# Exploring a minibinder against liver fatty acid binding protein

The target is liver fatty acid binding protein from Plakobranchidae.

Target sequence: MNPAFFGTWKLDKSRSTGKEAFAKAMGVPDEKFAIFDKLELTVTIAPEGSDYKYGFEFAGGPTTQSTSYIVTIGKPIEVTALDGSKAELVLNVEGDTVKESYTTDRGNWTTTRTVSGNEMTLVSVAGDAKLTQVLVKA

Starting binder sequence: SREERLKEEFKARLLLAMRLIELHDAGDPGVTSDDVFAYGEKVHDFYENQLSENAKKRLYAEDEDIGILLFFFLFFYHQEKIRRKRRQQ

All structures and binding effects described here are computed predictions, not measurements.

## 1. Phe75→Tyr

Binder Phe75, on helix 4, rests against the target's Phe58, Thr67 and Thr80. Does tyrosine here reduce affinity? No, predicted affinity seems steady.

Tyr75 keeps those neighbours and adds target Leu82, so the hydroxyl appears to fit without helping. The starting design remains the parent, the best design so far and the base for the next variant.

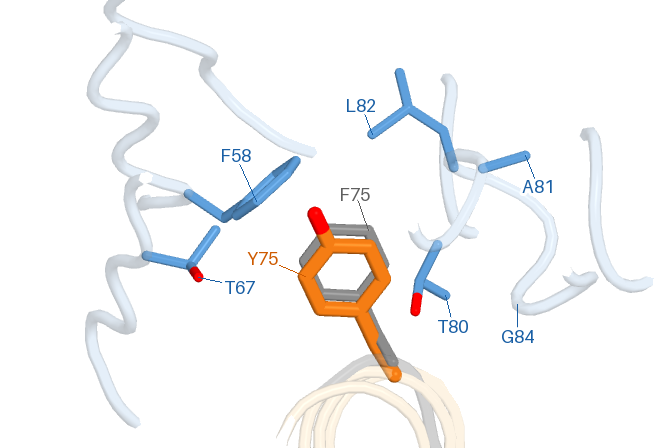
Phe75→Tyr near target Phe58, Thr67, Thr80 and Leu82, with the old side chain gray, the new one orange and target residues blue. Here and below, any dashes link polar atoms that lie close in one sampled model; the text follows the consensus of the predictions, so the two can differ.

## 2. Gln79→Ser

Binder Gln79 lies against target Thr80, hydrogen bonding to its side chain and backbone. Is the serine variant worse at binding than the parent? No, it is predicted to be equivalent, and the parent stays.

Ser79 hydrogen bonds to target Thr67 and Thr80, while binder His78 loses its bond to target Gly84. A small polar residue may supply enough bonding to compensate.

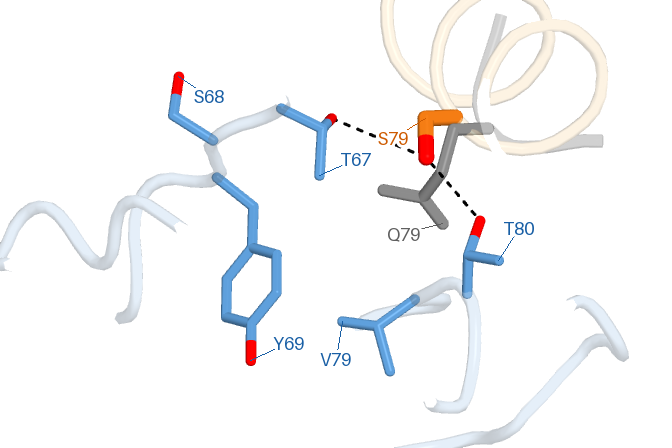
Gln79→Ser beside target Thr67, Tyr69 and Thr80.

## 3. Phe72→Ile/Phe75→Ile

On binder helix 4, Phe72 touches target Leu39, Phe58 and Gln65, and Phe75 touches target Phe58, Thr67 and Thr80. Which binds more tightly, the double isoleucine variant or the parent? The variant, by a large predicted margin, and it becomes the parent.

Both isoleucines still reach target Phe58, with Ile72 keeping target Gln65 and Ile75 keeping target Thr80. Binder Leu69 also gains target Thr63. Smaller hydrophobic side chains may let the helix settle better against the target's strands, though neither change can be credited alone.

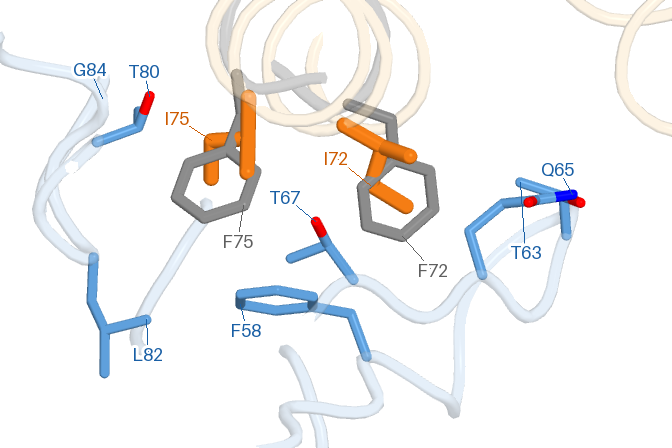
Phe72→Ile/Phe75→Ile among target Phe58, Gln65, Thr67 and Thr80.

## 4. Phe76→Leu/Arg83→Pro

Binder Phe76 grazes target Gln65 and Ser66, while binder Arg83 hydrogen bonds to target Thr67 and the Ser68 backbone. Do these changes make the binder less sticky? Yes, it is predicted to be less sticky, so the pair is dropped.

Leu76 settles against target Gln65, but Pro83 has no lasting contact, and binder Ile82 loses target Glu78 and Val79. Proline is the likely culprit: it removes arginine's bonds and, lacking a backbone NH, may distort helix 4.

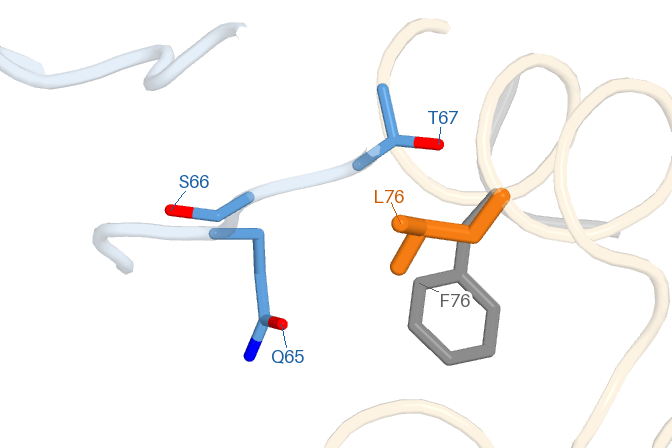
Phe76→Leu beside target Gln65, Ser66 and Thr67.

## 5. Phe76→Leu

The parent's Phe76 still only brushes target Gln65 and Ser66. Does leucine alone reduce affinity? No, predicted affinity rises sharply, and the change is carried forward.

Leu76 sits against target Gln65, probably fitting this strand better than a rigid ring does. This also points to Pro83 as the previous variant's problem: a harmful change can mask a helpful one.

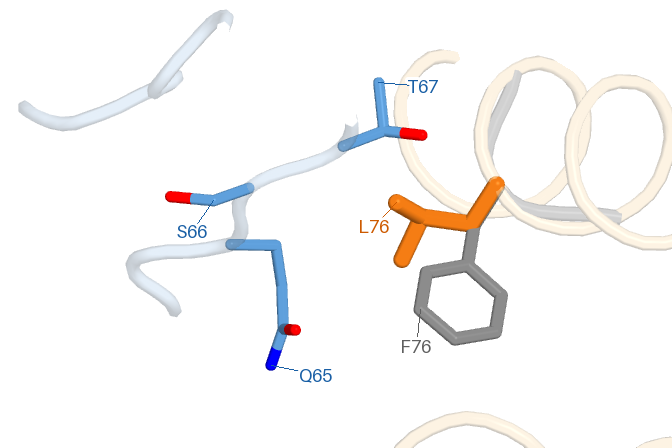
Phe76→Leu with target Gln65, Ser66 and Thr67.

## 6. Asp25→Lys

Asp25, on binder helix 1, just reaches target Gln65. Is the lysine variant a worse binder than the parent? No, the two are modelled as equivalent, and the parent stays.

Lys25 hydrogen bonds to the backbone of target Thr64, and binder Glu22 to target Gln65. Such bonds may add little because water competes for the same groups.

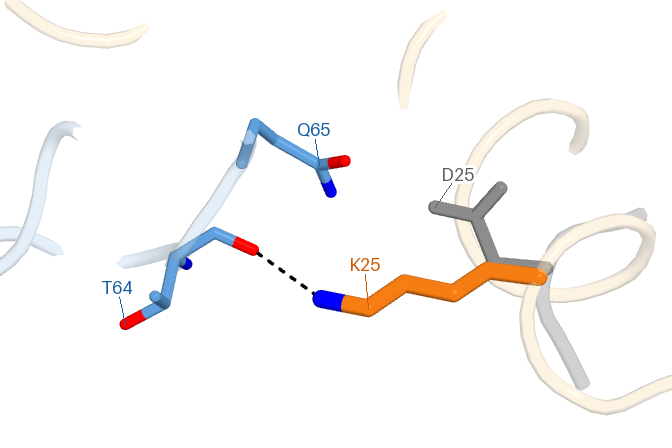
Asp25→Lys near target Thr64 and Gln65.

## 7. Asp25→Lys/Ala61→Thr/Arg83→Asn

In the binder, Asp25 grazes target Gln65, Ala61 on helix 3 has no stable partner, and Arg83 bonds to target Thr67 and Ser68. Which holds the target more tightly, this variant or the parent? The variant is predicted to, and all three changes enter the parent.

Lys25 again bonds to target Thr64, Thr61 brushes target Glu31, and Asn83 keeps the bond to the target's Ser68 backbone. Binder Ile72 and Gln79 gain target Leu39 and Thr67, respectively. Since Lys25 alone is neutral, the benefit probably involves Thr61, Asn83 or the combination.

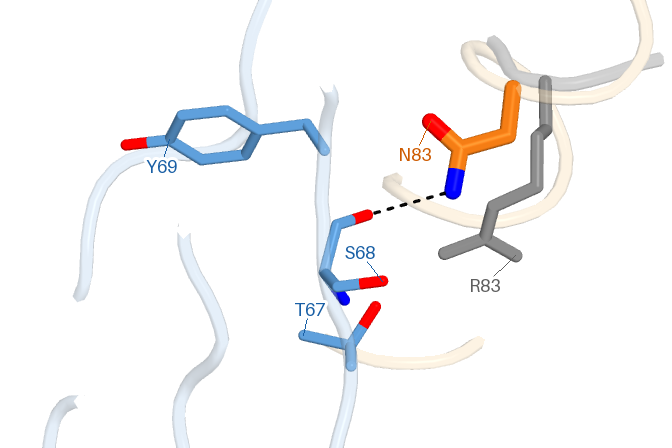
Arg83→Asn beside target Thr67, Ser68 and Tyr69.

## 8. Ile68→Ala

Binder Ile68, on helix 4, spans target Ile35, Leu39, Gly61 and Pro62. Does alanine make the binder less sticky? No, it is predicted to be about as sticky, and the parent keeps isoleucine.

Ala68 retains only target Pro62, while binder Ile72 picks up target Thr63. The contacts do not explain why losing so much packing costs so little.

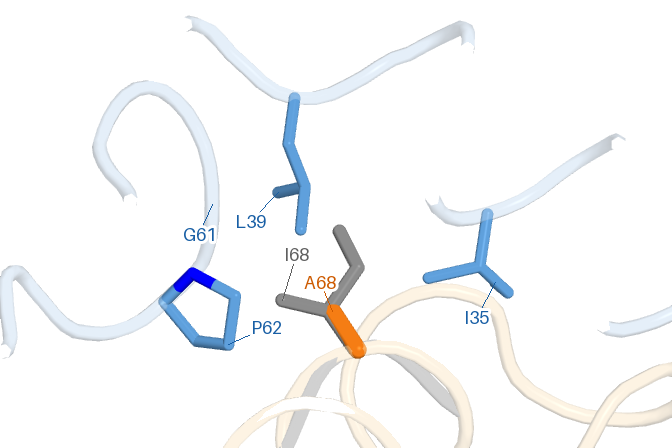
Ile68→Ala among target Ile35, Leu39, Gly61 and Pro62.

## 9. Ile21→Arg/Phe71→Ile/Gln79→Met

Binder Ile21 skims target Gln65, and binder Phe71 nestles among target Ile35, Phe36, Leu39 and Phe58. Binder Gln79 touches target Thr67 and Tyr69 and bonds to Thr80. Does changing all three reduce affinity? Yes, predicted affinity falls steeply, and the variant is discarded.

Arg21 leans on target Gln65, Ile71 gains target Lys32 but loses Leu39 and Phe58, and Met79 bonds to target Thr80 only through its own backbone. Poorer hydrophobic filling and the loss of glutamine's amide could both contribute.

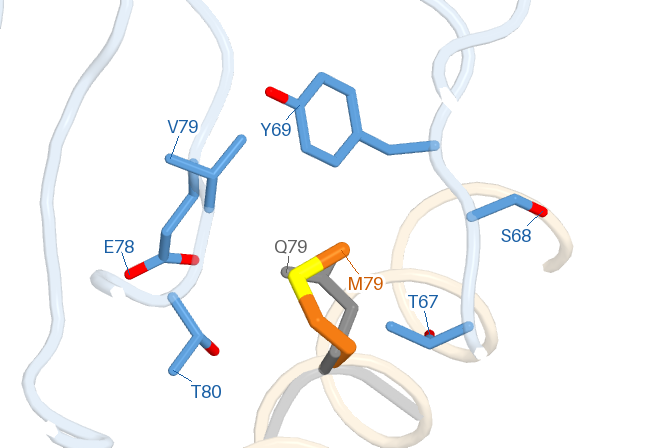
Gln79→Met near target Thr67, Tyr69, Val79 and Thr80.

## 10. Lys25→Leu

Binder Lys25 hydrogen bonds to the target's Thr64 backbone. Is the leucine variant worse than the parent? No, computed binding is equivalent, and lysine stays.

Leu25 only grazes target Gln65, and binder Glu22 loses its bond to that residue. With aspartate, lysine and leucine faring alike, position 25 seems to contribute little.

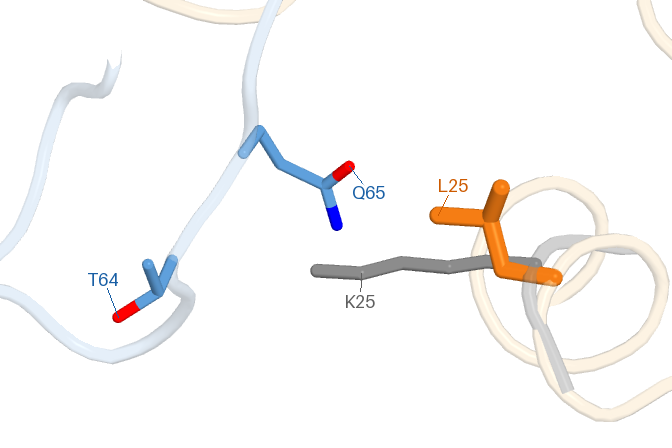
Lys25→Leu beside target Thr64 and Gln65.

## 11. Glu22→Arg/Glu64→Asp/Leu76→Ile

In the binder, Glu22 bonds to target Thr63 and Gln65, Glu64 forms a salt bridge with target Lys38, and Leu76 touches target Gln65 and Thr67. Which binds more tightly, variant or parent? Neither, in the prediction, so the parent stands.

Arg22 gives up the hydrogen bonds, Asp64 preserves the salt bridge, and Ile76 still meets target Gln65. The bonds from position 22 look dispensable, and the other changes conserve their chemistry.

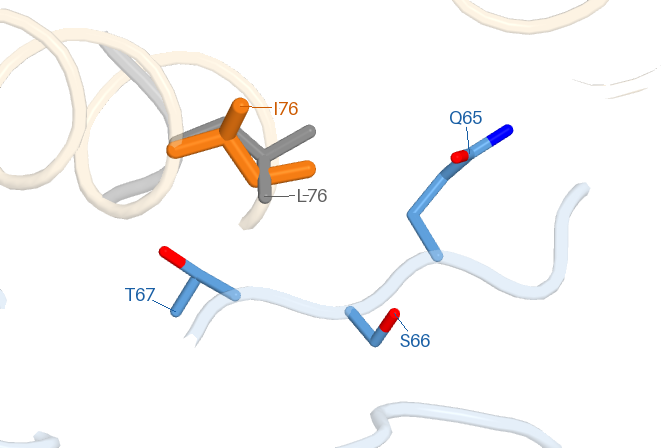
Leu76→Ile near target Gln65, Ser66 and Thr67.

## 12. Ile68→Leu/Arg86→Tyr

Binder Ile68 touches target Ile35, Leu39, Gly61 and Pro62. Binder Arg86 bonds to the target's Ile70 backbone and touches its Ile77, close to the like charge of its Lys75. Is this variant less sticky? No, it is expected to be equally sticky, and is not kept.

Leu68 retains most of the packing. Tyr86 keeps target Ile77 and bonds to the backbone of target Glu78, whose side chain now pairs with binder Lys85. These may simply be even trades.

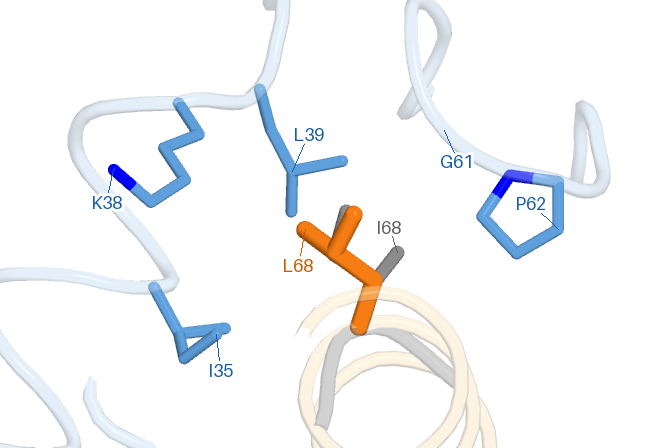
Ile68→Leu among target Ile35, Leu39, Gly61 and Pro62.

## 13. Lys57→Leu/Phe71→Ile/Ile72→Gly

Binder Lys57 brushes target Glu31. Binder Phe71 and Ile72 share target Leu39 and Phe58, and between them also reach its Ile35, Phe36 and Gln65. Do these changes reduce affinity? Yes, predicted affinity drops greatly, and the parent is retained.

Leu57 meets target Pro29 and Glu31, but Ile71 holds only target Ile35 and Phe36, and Gly72 has no persistent contact. Uncovering the target's Leu39 and Phe58 is a plausible cause, and flexible glycine may also weaken helix 4.

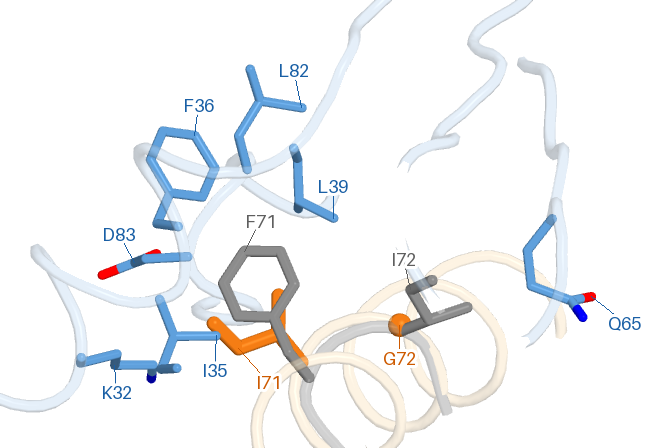
Phe71→Ile/Ile72→Gly near target Ile35, Phe36, Leu39 and Gln65.

## 14. Tyr60→Met/Leu69→Gln/Leu76→Gln

In the binder, Tyr60 lies against target Glu31 and Lys32, Leu69 against target Pro62 and Thr63, and Leu76 against target Gln65 and Thr67. Is this variant worse at binding? Yes, it is predicted to be far worse, and is set aside.

Met60 trades target Lys32 for Ile35, Gln69 keeps only target Pro62, and Gln76 hydrogen bonds to target Gln65 and Ser66. The new bonds may not repay the cost of taking polar amides out of water, though no single change is isolated.

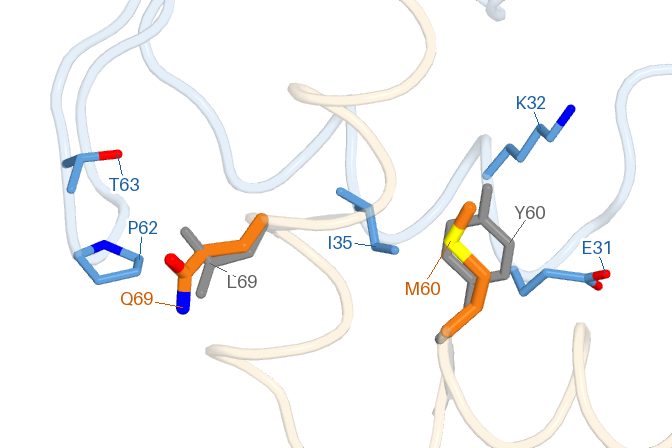
Tyr60→Met/Leu69→Gln near target Glu31, Lys32, Pro62 and Thr63.

## 15. Asp65→Asn

Binder Asp65, early in helix 4, touches Pro62 in a target loop. Which binds more tightly, the asparagine variant or the parent? Neither; their predictions look equivalent, and aspartate stays.

Asn65 makes the same contact with a similar shape, suggesting that the negative charge is unnecessary.

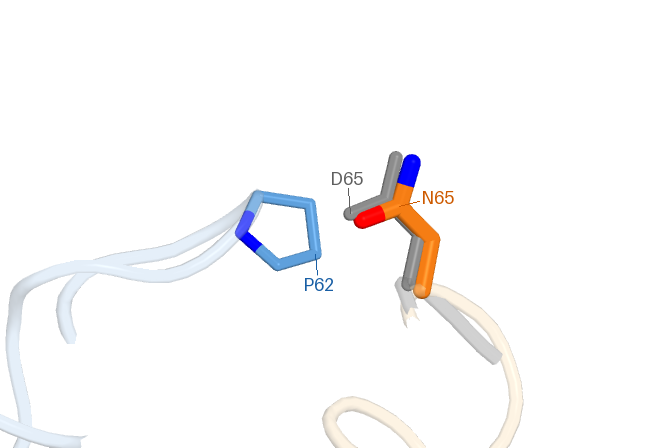
Asp65→Asn beside target Pro62.

## 16. Ile68→Val/Phe71→Met/Ile82→Val

Binder Ile68 and Phe71 cover the patch around target Ile35 and Leu39, while binder Ile82 touches target Glu78 and Val79. Do these changes make the binder less sticky? Yes, modelled binding is weaker, and none is kept.

Val68 holds only target Pro62, Met71 gains target Lys32 but loses Phe58, and Val82 loses target Val79. Because position 68 tolerates even alanine, the changes at 71 and 82 are likelier causes.

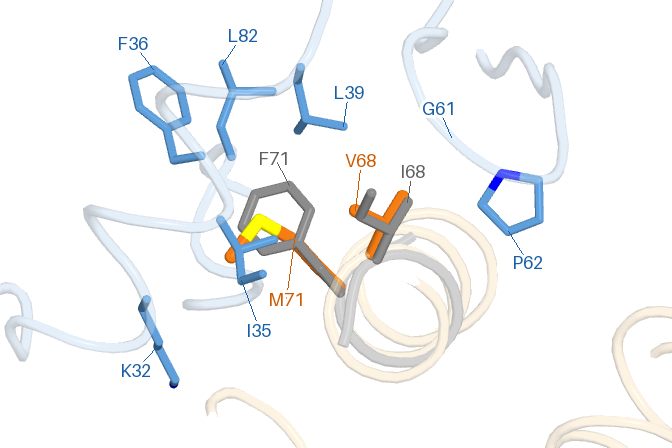
Ile68→Val/Phe71→Met among target Ile35, Phe36, Leu39 and Pro62.

## 17. His78→Ser

Binder His78, on helix 4, rests on target Thr80. Does serine reduce affinity? No, computed affinity seems steady, and the parent is unchanged.

Ser78 keeps that contact and adds a hydrogen bond to target Thr80, so the ring appears unnecessary.

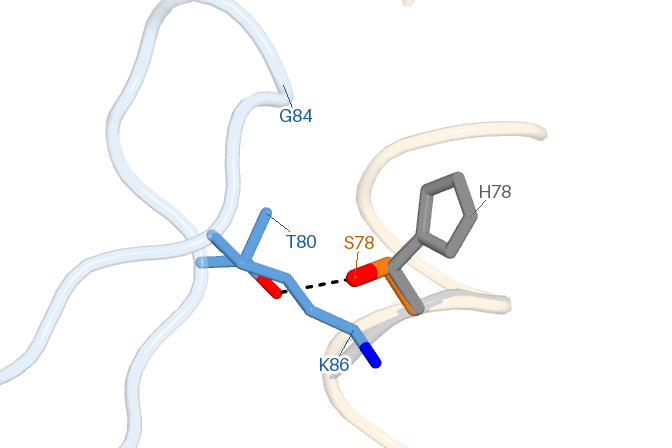
His78→Ser near target Thr80, Gly84 and Lys86.

## 18. Glu64→Lys

Binder Glu64 forms a salt bridge with target Lys38. Is the charge-reversed variant worse than the parent? No, it is predicted to bind about equally well, and glutamate stays.

Lys64 makes only glancing contact with target Lys38, while binder Phe71 gains target Lys32. The bridge may be worth little because water screens the charges.

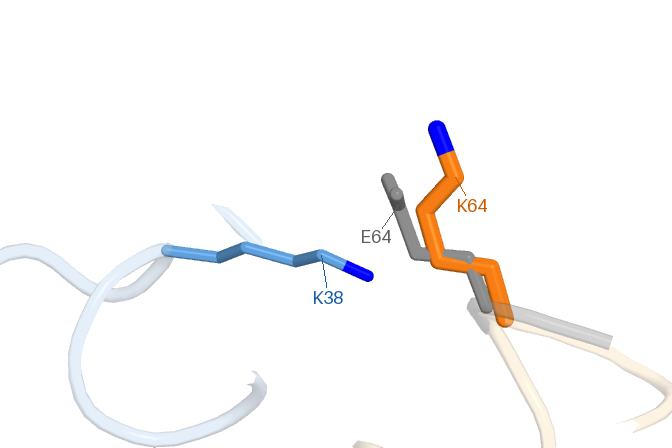
Glu64→Lys beside target Lys38.

## What this target wants

The best design is variant 7, predicted to bind far better than the start. It carries Asp25→Lys/Ala61→Thr/Phe72→Ile/Phe75→Ile/Phe76→Leu/Arg83→Asn.

Final binder sequence: SREERLKEEFKARLLLAMRLIELHKAGDPGVTSDDVFAYGEKVHDFYENQLSENAKKRLYTEDEDIGILLFIFLILYHQEKINRKRRQQ

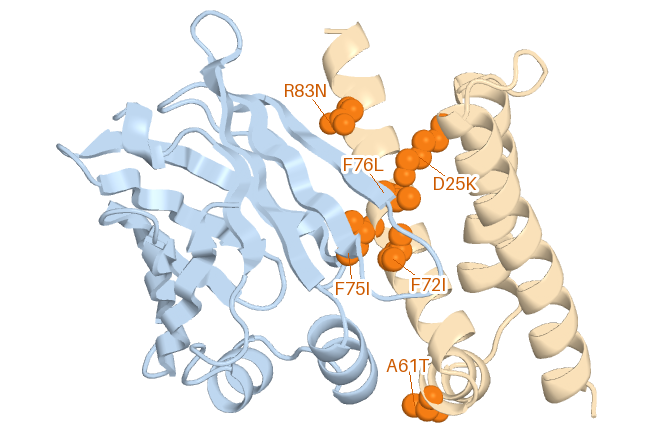
The final complex, with the target pale blue, the binder pale orange and side chains that differ from the start as orange spheres.

The predictions favor an interface carried by binder helix 4, with medium-sized aliphatic side chains facing the target's strands: isoleucines at 72 and 75 against target Phe58, and leucine or isoleucine at 76 against target Gln65. They also appear to favor phenylalanine at 71, reaching target Ile35, Phe36, Leu39 and Phe58. Every variant replacing it fares worse, though each carries other changes too.

Further along the helix, the favored pattern is a polar residue at 79 that bonds to target Thr80, isoleucine at 82, and asparagine at 83 bonding to target Ser68. The last two preferences rest only on combined changes. Binder positions 22, 25, 64, 65, 68, 78 and 86 look more forgiving.

The predictions argue against proline at 83 and, less cleanly, against glycine at 72 or glutamines replacing the leucines at 69 and 76. Overall, they favor well-fitted hydrophobic packing on an intact helix over extra hydrogen bonds or salt bridges.